Biochemist: What surface does this minibinder cover on the LpdD-like chaperone-like domain-containing protein from Lactobacillus?

The target sequence is MKKTLTVAKSFQLKADCLLNNQDLLVNLTGGNIPHIGGVVTFDQKTKEETVVKFASHDGRLHKDIFLAQRLAEKIEKKLPGNLVINAGVHIDGISKEQIDDSFVMTDEIAKKILVWVQEETANFKDPTYTTHLKRDVSGKLI

The starting binder, 65 residues long, is SEARRLVEEALRARDDEELEAILERFGELDPEDLEFIVEMLIHMPREDRERLRPVLAFVFYLLSQ

The predicted pose of the binder on its target:
């Protein structure tokens, strides 16, 4: 399932979401030049969060990491599956207001993501396969 | 280091007014110290990072100039 979510204040923040069964990928972008800047993963089974950095000469990728971390931390424990977030937000001459808004808009995107994922997984329950395996007369799992 | 001490002092701030008073001192740091603070902010606990959101925003602003 795919969804595009947007929030706007002093600029527009966009989340392109892909739900692979229960696992969620989010591409969080905004401004002039969307890119891959900061990647955060969350393993729903182990509860392990991982941050991946990409090189930057001007510090802009540092904000991407913080936005990815913020989004992950707002949603990861409320999701049914694994999470991968890329953040790539680039605004030439970014203002203090735009920086503050990026955090506020990320929180609003988090709320929209949780609503959408809940809607898509509302009828989901534990897999229908049994917790113990049964074999037929040929030894094959049934 | 001065960067580490500033972050630790910011974490001890009791309210936004105390935190705002500390922010000016971050503006006096060189880019290498600001990069060190970024590494600290990435790896600190979520609760601390949320308390330091004004520091995050200000350091990012400084590095974006």
């Amino acid at each position: 399932m795919k969804k595009t979510l947007t929030v706007a204040k002093s600029f527009q923040l966009k989340a392109d979401c892909l739900l692979n069964n229960q696992d969620l990928l989010v591409n969080l972008t905004g401004g002039n030049i969307p890119h891959i800047g900061g990647v955060v993963t969350f393993d729903q089974k182990t509860k392990e969060e991982t941050v991946v950095k990409f090189a930057s000469h001007d510090g802009r990728l540092h904000k991407d990491i913080f936005l990815a971390q913020r989004l992950a931390e707002k949603i990861e424990k409320k999701l049914p599956g694994n999470l991968v977030i890329n953040a790539g937000v680039h605004i030439d001459g970014i203002s203090k207001e735009q920086i503050d808004d990026s955090f506020v808009m990320t929180d609003e995107i988090a709320k929209k993501i949780l609503v959408w994922v809940q809607e898509e997984t509302a009828n989901f329950k534990d897999p229908t396969y049994t917790t113990h395996l049964k074999r037929d007369v040929s030894g094959k799992l049934i | 280091s001065e960067a580490r001490r500033l972050v630790e002092e910011a974490l001890r701030a009791r309210d936004d007014e105390e935190l705002e008073a500390i922010l000016e001192r971050f503006g006096e740091l060189d880019p290498e110290d600001l990069e060190f603070i970024v590494e600290m902010l990435i790896h600190m606990p979520r609760e601390d990072r949320e308390r330091l959101r004004p520091v995050l925003a200000f350091v990012f602003y400084l590095l974006s100039q």

Structural biologist: Mainly one face of a target helix, carrying His62, Lys63, Ile65, Phe66, Gln69, Arg70 and Glu73. Nearby are the target's Lys53, in a loop, and Lys96 and Ile99, on another helix. The binder meets them with its third and fourth helices. All the structures and binding effects here come from a prediction model, not from experiments.

Biochemist: What does p.Arg49Asn do to the starting binder?

Structural biologist: Predicted affinity falls sharply. Arg49, on the binder's fourth helix, forms a salt bridge with the target's Glu73. Asparagine is shorter and uncharged, so it probably cannot replace that link. The model finds no reliable placement for this candidate, and the start remains our working design.

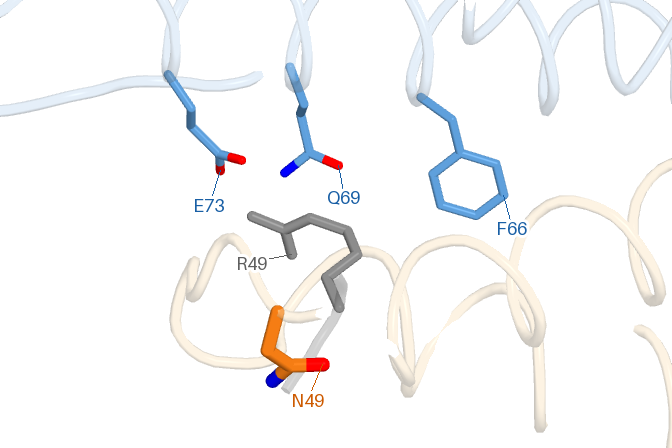
The p.Arg49Asn candidate is overlaid on the earlier pose, with the old side chain gray, the new one orange, and target Phe66, Gln69 and Glu73 blue. Each close-up shows one of several predicted models, with close polar atoms joined by dashes; the text goes by what most predictions agree on, which may be fewer bonds.

Biochemist: And p.Ile42Met together with p.Arg49Lys?

Structural biologist: The pair is predicted to be neutral and is not kept. Lysine preserves the bridge to target Glu73, suggesting that another long, positive side chain can serve. On the third helix, Met42 still lies against target Ile65 and Phe66 but loses isoleucine's contact with Val51 and the backbone hydrogen bond to Gln69. New contacts elsewhere, including binder Leu56 with target Phe103, may compensate.

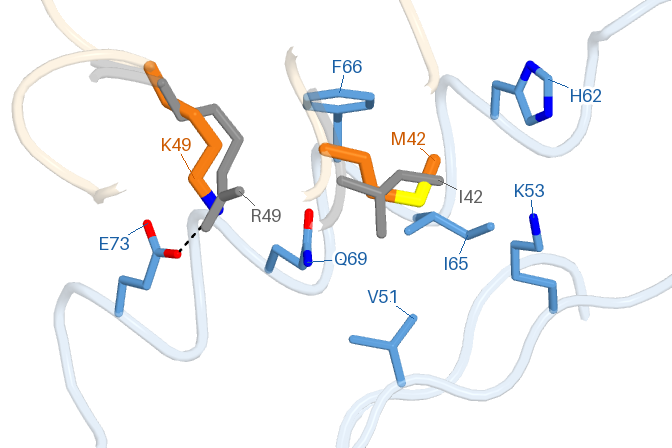
The swaps p.Ile42Met and p.Arg49Lys appear with target Val51, Ile65, Phe66, Gln69 and Glu73.

Biochemist: How about p.Arg49Asp?

Structural biologist: That candidate is far less likely to bind, by the model, and is dropped. No trustworthy pose emerges, but a short acidic side chain would presumably forfeit the salt bridge and face the target's Glu73 with a like charge.

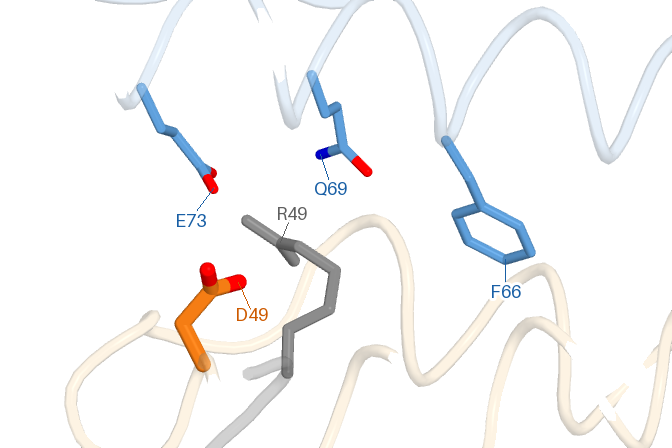
The p.Arg49Asp candidate is overlaid on the earlier pose beside target Phe66, Gln69 and Glu73.

Biochemist: What happens with p.Glu39Ile?

Structural biologist: It is predicted to be strongly deleterious, so glutamate stays. Glu39, on the binder's third helix, pairs with the target's Lys53, and isoleucine offers that lysine no charge. Losing the pair is the likely cause, though the modelled complex is too uncertain to show the new contacts.

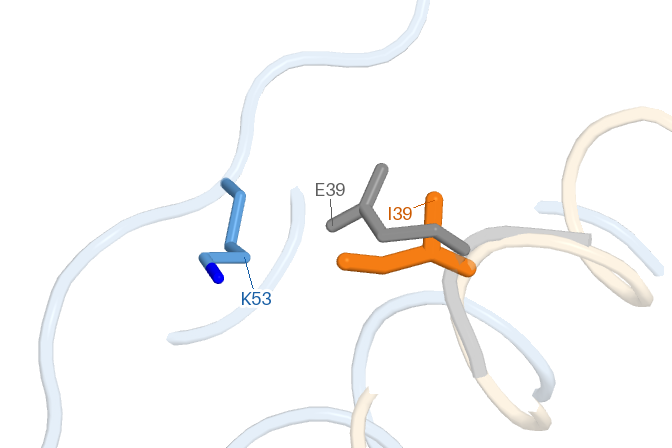
The swap p.Glu39Ile is shown near target Lys53.

Biochemist: What about p.Val38Leu with p.Phe58Leu?

Structural biologist: Predicted affinity rises, and this becomes the working design. Leu38, on the third helix, touches target His62 and Phe66 as valine does, perhaps fitting their rings better with its longer reach. On the fourth helix, Phe58 rests against target Lys96, whereas Leu58 has no consistent partner. Binder Leu56 also gains target Phe103. Since the swaps arrive together, neither can take the credit.

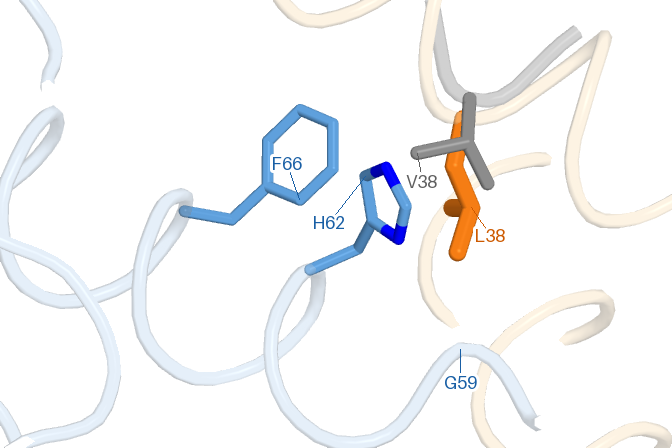
The swap p.Val38Leu appears with target Gly59, His62 and Phe66.

Biochemist: How does p.Glu35Gln plus p.Leu38Asn compare?

Structural biologist: It is less likely to bind, by the model, and is set aside. Glu35, on the third helix, touches target Gly59 in the working design, but Gln35 makes no lasting contact. Asn38 keeps target Phe66 and loses His62. A small polar amide may suit those rings poorly, although either swap could be responsible.

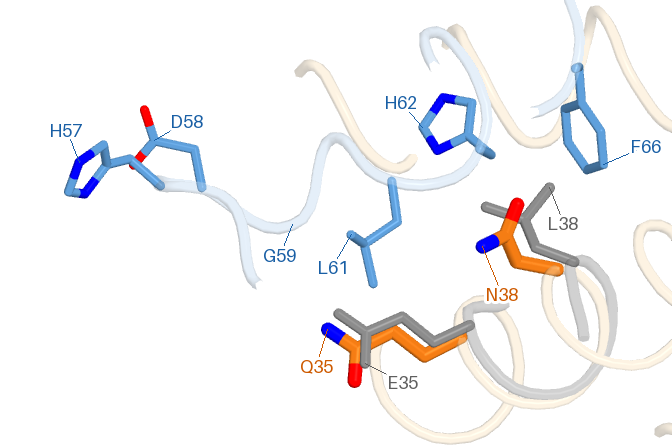
The swaps p.Glu35Gln and p.Leu38Asn appear with target Gly59, His62 and Phe66.

Biochemist: And p.Tyr61Arg, on the fourth helix?

Structural biologist: Predicted affinity falls, so tyrosine stays. Both side chains lie against the target's Lys96 and Ile99, so the contacts alone do not explain it. Possibly a flat ring covers those carbon atoms better than a flexible arginine, which also brings positive charge close to a lysine.

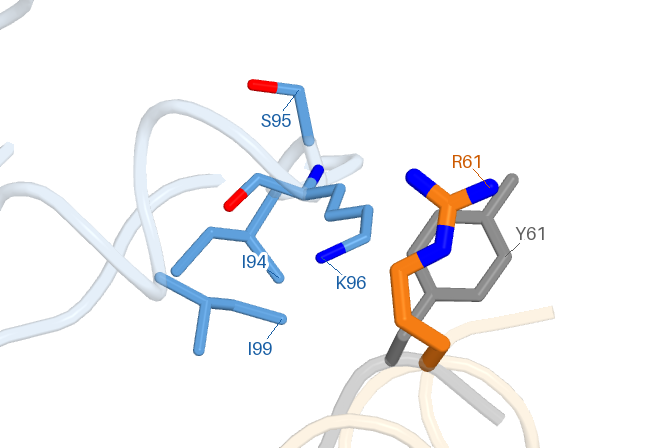
The swap p.Tyr61Arg is shown with target Ile94, Ser95, Lys96 and Ile99.

Biochemist: What does the model make of p.Arg49Ser?

Structural biologist: It predicts a large drop in affinity, and the swap is discarded. In the working design, Arg49 both leans on target Phe66 and bridges to Glu73. Serine is probably too short for the former and lacks the charge for the latter. This candidate has no dependable pose to inspect.

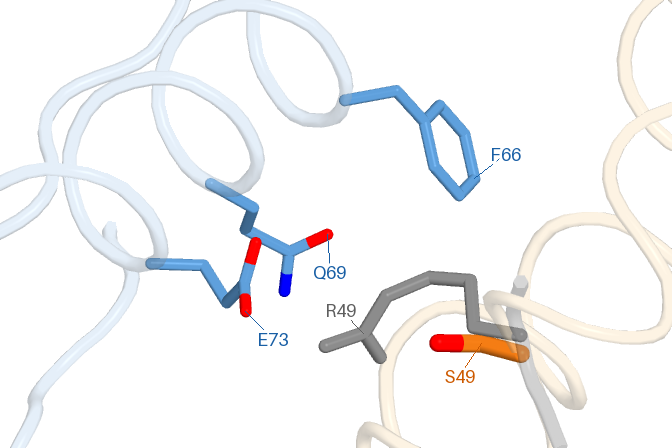
The swap p.Arg49Ser appears with target Phe66, Gln69 and Glu73.

Biochemist: What about p.Leu38Phe combined with p.Ser64Ala?

Structural biologist: Predicted affinity is about unchanged, and the working design stands. Phe38 trades target His62 for Lys63 and Ile65 while keeping Phe66, but binder Leu41 and Ile42 lose Phe66. In the binder's terminal loop, Ala64 gives up serine's hydrogen bond to target Lys63 and only grazes Ile94. Binder Glu35 gains a salt bridge to that lysine, so gains and losses may cancel.

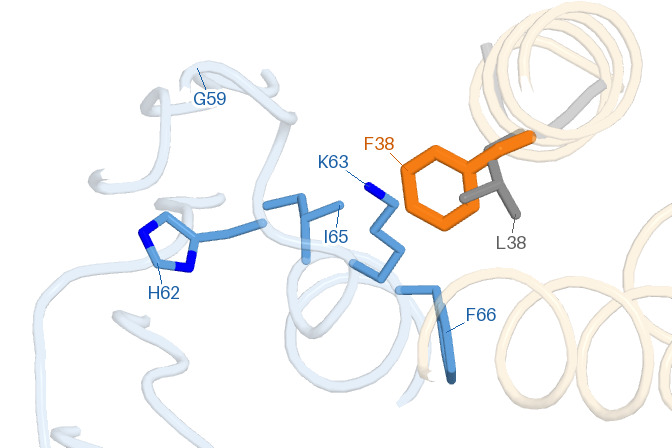
The swap p.Leu38Phe is shown with target His62, Lys63, Ile65 and Phe66.

Biochemist: And the charge reversal p.Glu50Lys?

Structural biologist: It is predicted to be deleterious and is not adopted. Glu50, on the fourth helix, pairs with the target's Arg70. Lys50 pairs with target Glu73 instead, while binder Arg49 loses its bridge to that glutamate and Arg46 loses its hydrogen bond to the glutamate's backbone. The lysine seems to compete for an occupied partner while abandoning Arg70.

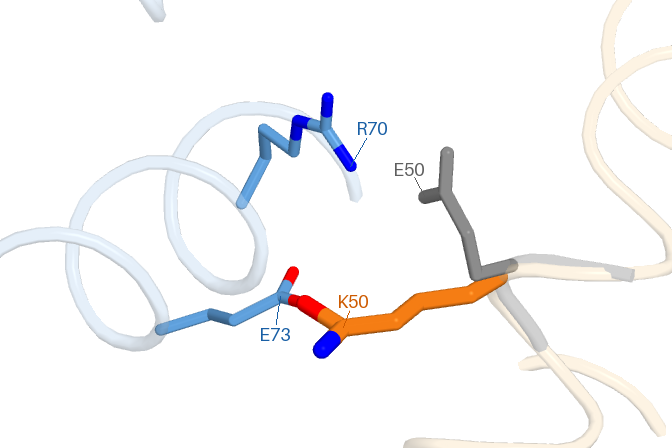
The swap p.Glu50Lys appears with target Arg70 and Glu73.

Biochemist: How does p.Phe60Leu fare?

Structural biologist: The candidate is more likely to bind, by the model, and becomes the working design. Phe60, on the binder's fourth helix, sits among target Lys63, Phe66, Ile99 and Phe103. Leucine keeps these except Phe66 and adds His62, while binder Tyr61 gains target Ser95. A smaller hydrophobic side chain may settle more easily into this largely nonpolar patch.

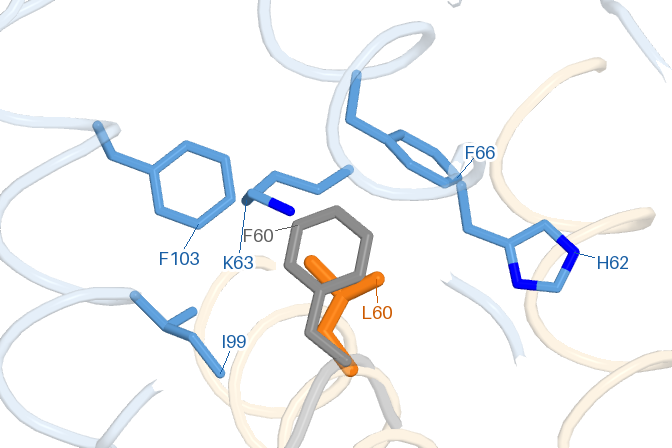
The swap p.Phe60Leu is shown with target His62, Lys63, Phe66, Ile99 and Phe103.

Biochemist: What does p.Arg46Tyr do?

Structural biologist: It is predicted to be neutral, so arginine stays. Here Arg46, on the fourth helix, touches target Glu73 and bridges to Glu76, but lies near the like-charged Lys77. Tyrosine keeps the Glu73 contact and hydrogen bonds to target Lys74, perhaps an even trade. Binder Glu35 loses its hydrogen bond to target His62, and binder Arg49 its Glu73 bridge, so that bridge alone may not explain why position 49 is so sensitive.

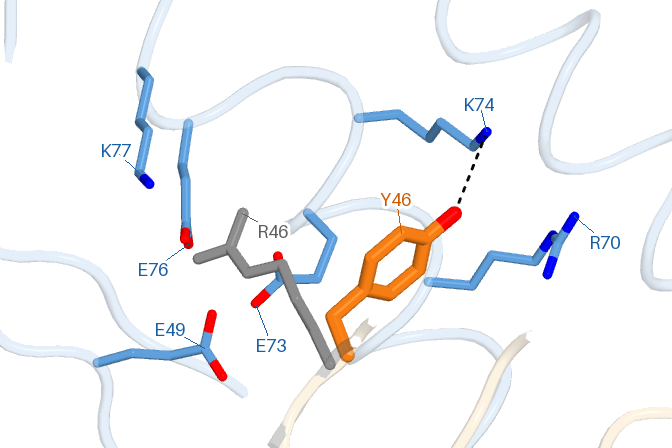
The swap p.Arg46Tyr appears with target Glu73, Lys74, Glu76 and Lys77.

Biochemist: And p.Leu56Tyr with p.Leu60Phe?

Structural biologist: Predicted affinity falls steeply, and both leucines stay. Tyr56, on the fourth helix, keeps target Phe66 and Phe103 and adds contact with Lys63, including a hydrogen bond to its backbone. Phe60 trades target His62 and Phe103 for Ile94. Meanwhile binder Leu38 and Ile42 lose target Phe66, and Arg49 loses a hydrogen bond to target Gln69. The bulky rings may push the third helix aside. Phenylalanine at 60 is already the less favored choice, so tyrosine's share is unclear.

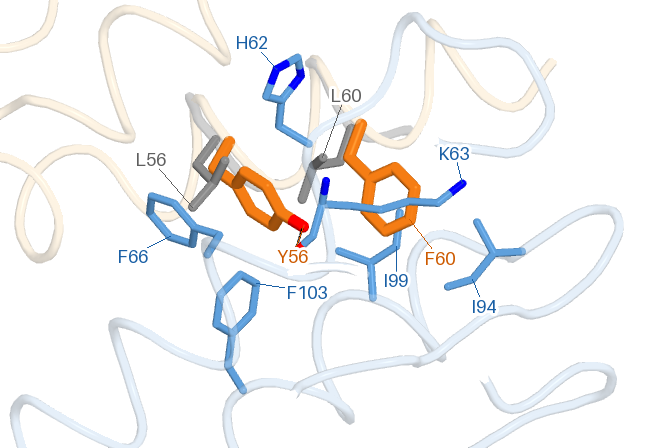
The swaps p.Leu56Tyr and p.Leu60Phe appear with target His62, Lys63, Phe66, Ile94, Ile99 and Phe103.

Biochemist: What about p.Leu41Ala, on the third helix?

Structural biologist: It is predicted to be beneficial and joins the working design. Alanine still touches the target's Phe66, and binder Leu60 now reaches that ring too. Binder Glu35 loses its hydrogen bond to target His62, and Leu56 loses target Phe103. Less bulk may let the binder close around Phe66, though these mixed changes do not establish that.

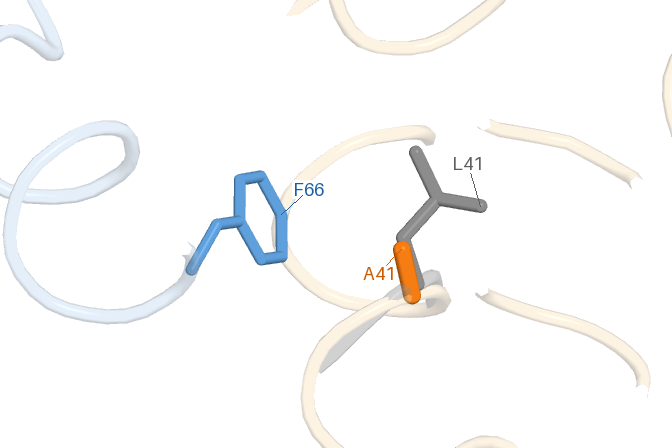
The swap p.Leu41Ala is shown beside target Phe66.

Biochemist: How does p.Arg49Val with p.Leu60His do?

Structural biologist: By the model it is much less likely to bind, and it is not kept. Valine cannot reproduce Arg49's reach across target Phe66, Gln69 and Glu73, while histidine brings polarity where Leu60 meets target Phe66, Ile99 and Phe103. The model cannot place this candidate with any certainty. Other short residues at 49 fare as poorly, so histidine's own effect is unknown.

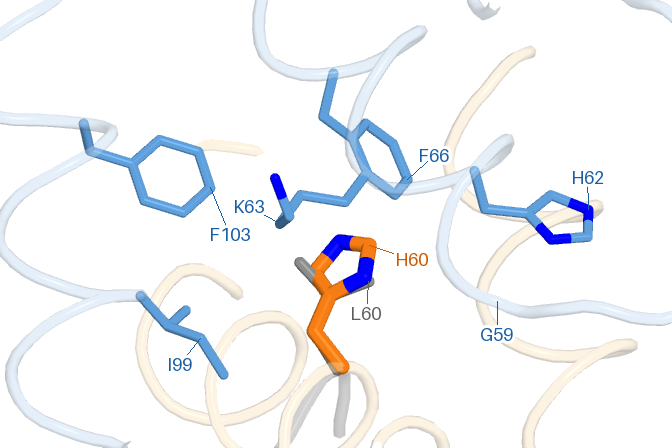
The swap p.Leu60His appears with target His62, Lys63, Phe66, Ile99 and Phe103.

Biochemist: And p.Ser64Arg, in the terminal loop?

Structural biologist: Predicted affinity rises, and the swap is carried forward. Serine here only brushes target Ile94, and arginine just skims Ile94 and the target's Arg60. The clearer change is next door, where binder Gln65 now lies against target Arg60 and hydrogen bonds to the side chain and backbone of His62. Binder Ile42 loses target Phe66. The benefit may be indirect, through repositioning of the binder's tail.

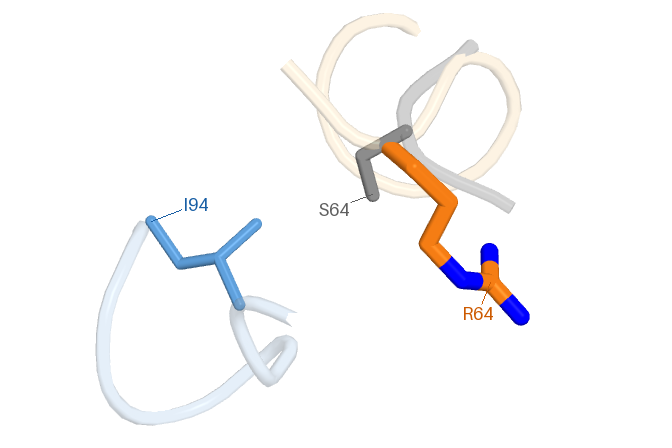
The swap p.Ser64Arg is shown near target Ile94.

Biochemist: Which design comes out best overall?

Structural biologist: That last candidate, which carries p.Val38Leu, p.Leu41Ala, p.Phe58Leu, p.Phe60Leu and p.Ser64Arg. It is far more likely to bind than the start, by the model, and its interface is predicted with confidence.

Its sequence is SEARRLVEEALRARDDEELEAILERFGELDPEDLEFILEMAIHMPREDRERLRPVLALVLYLLRQ

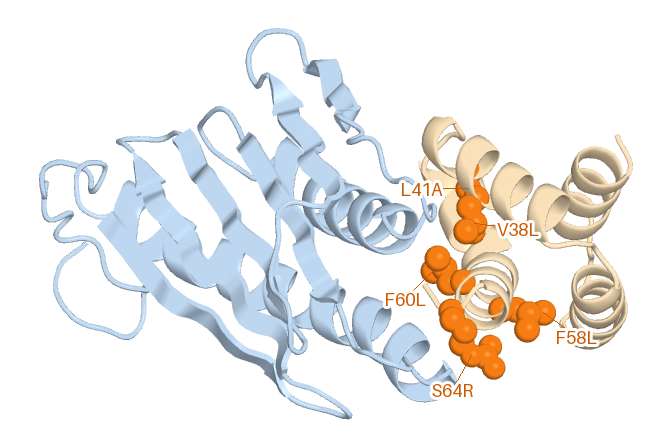
The whole final complex shows the target in pale blue, the binder in pale orange, and side chains that differ from the start as orange spheres.

Biochemist: So what does this target want from a binder?

Structural biologist: The predictions favor moderately sized hydrophobic side chains around the target's Phe66, His62, Ile65, Ile99 and Phe103. On the binder, that means Leu38, Ile42, Leu56 and Leu60, with a small alanine at 41. They also favor Tyr61 over arginine against target Lys96 and Ile99, and Arg64 in a tail whose Gln65 hydrogen bonds around target His62.

Around that core, the model prefers matched charges: binder Glu39 for target Lys53, Glu50 for target Arg70, and a long, positive residue at 49 for target Gln69 and Glu73. Binder position 46 appears more tolerant.

The predictions argue against short side chains at 49, a hydrophobic replacement for Glu39, and a positive charge at 50. Aromatic rings at both 56 and 60 also look worth avoiding, as does, less certainly, a small polar residue at 38.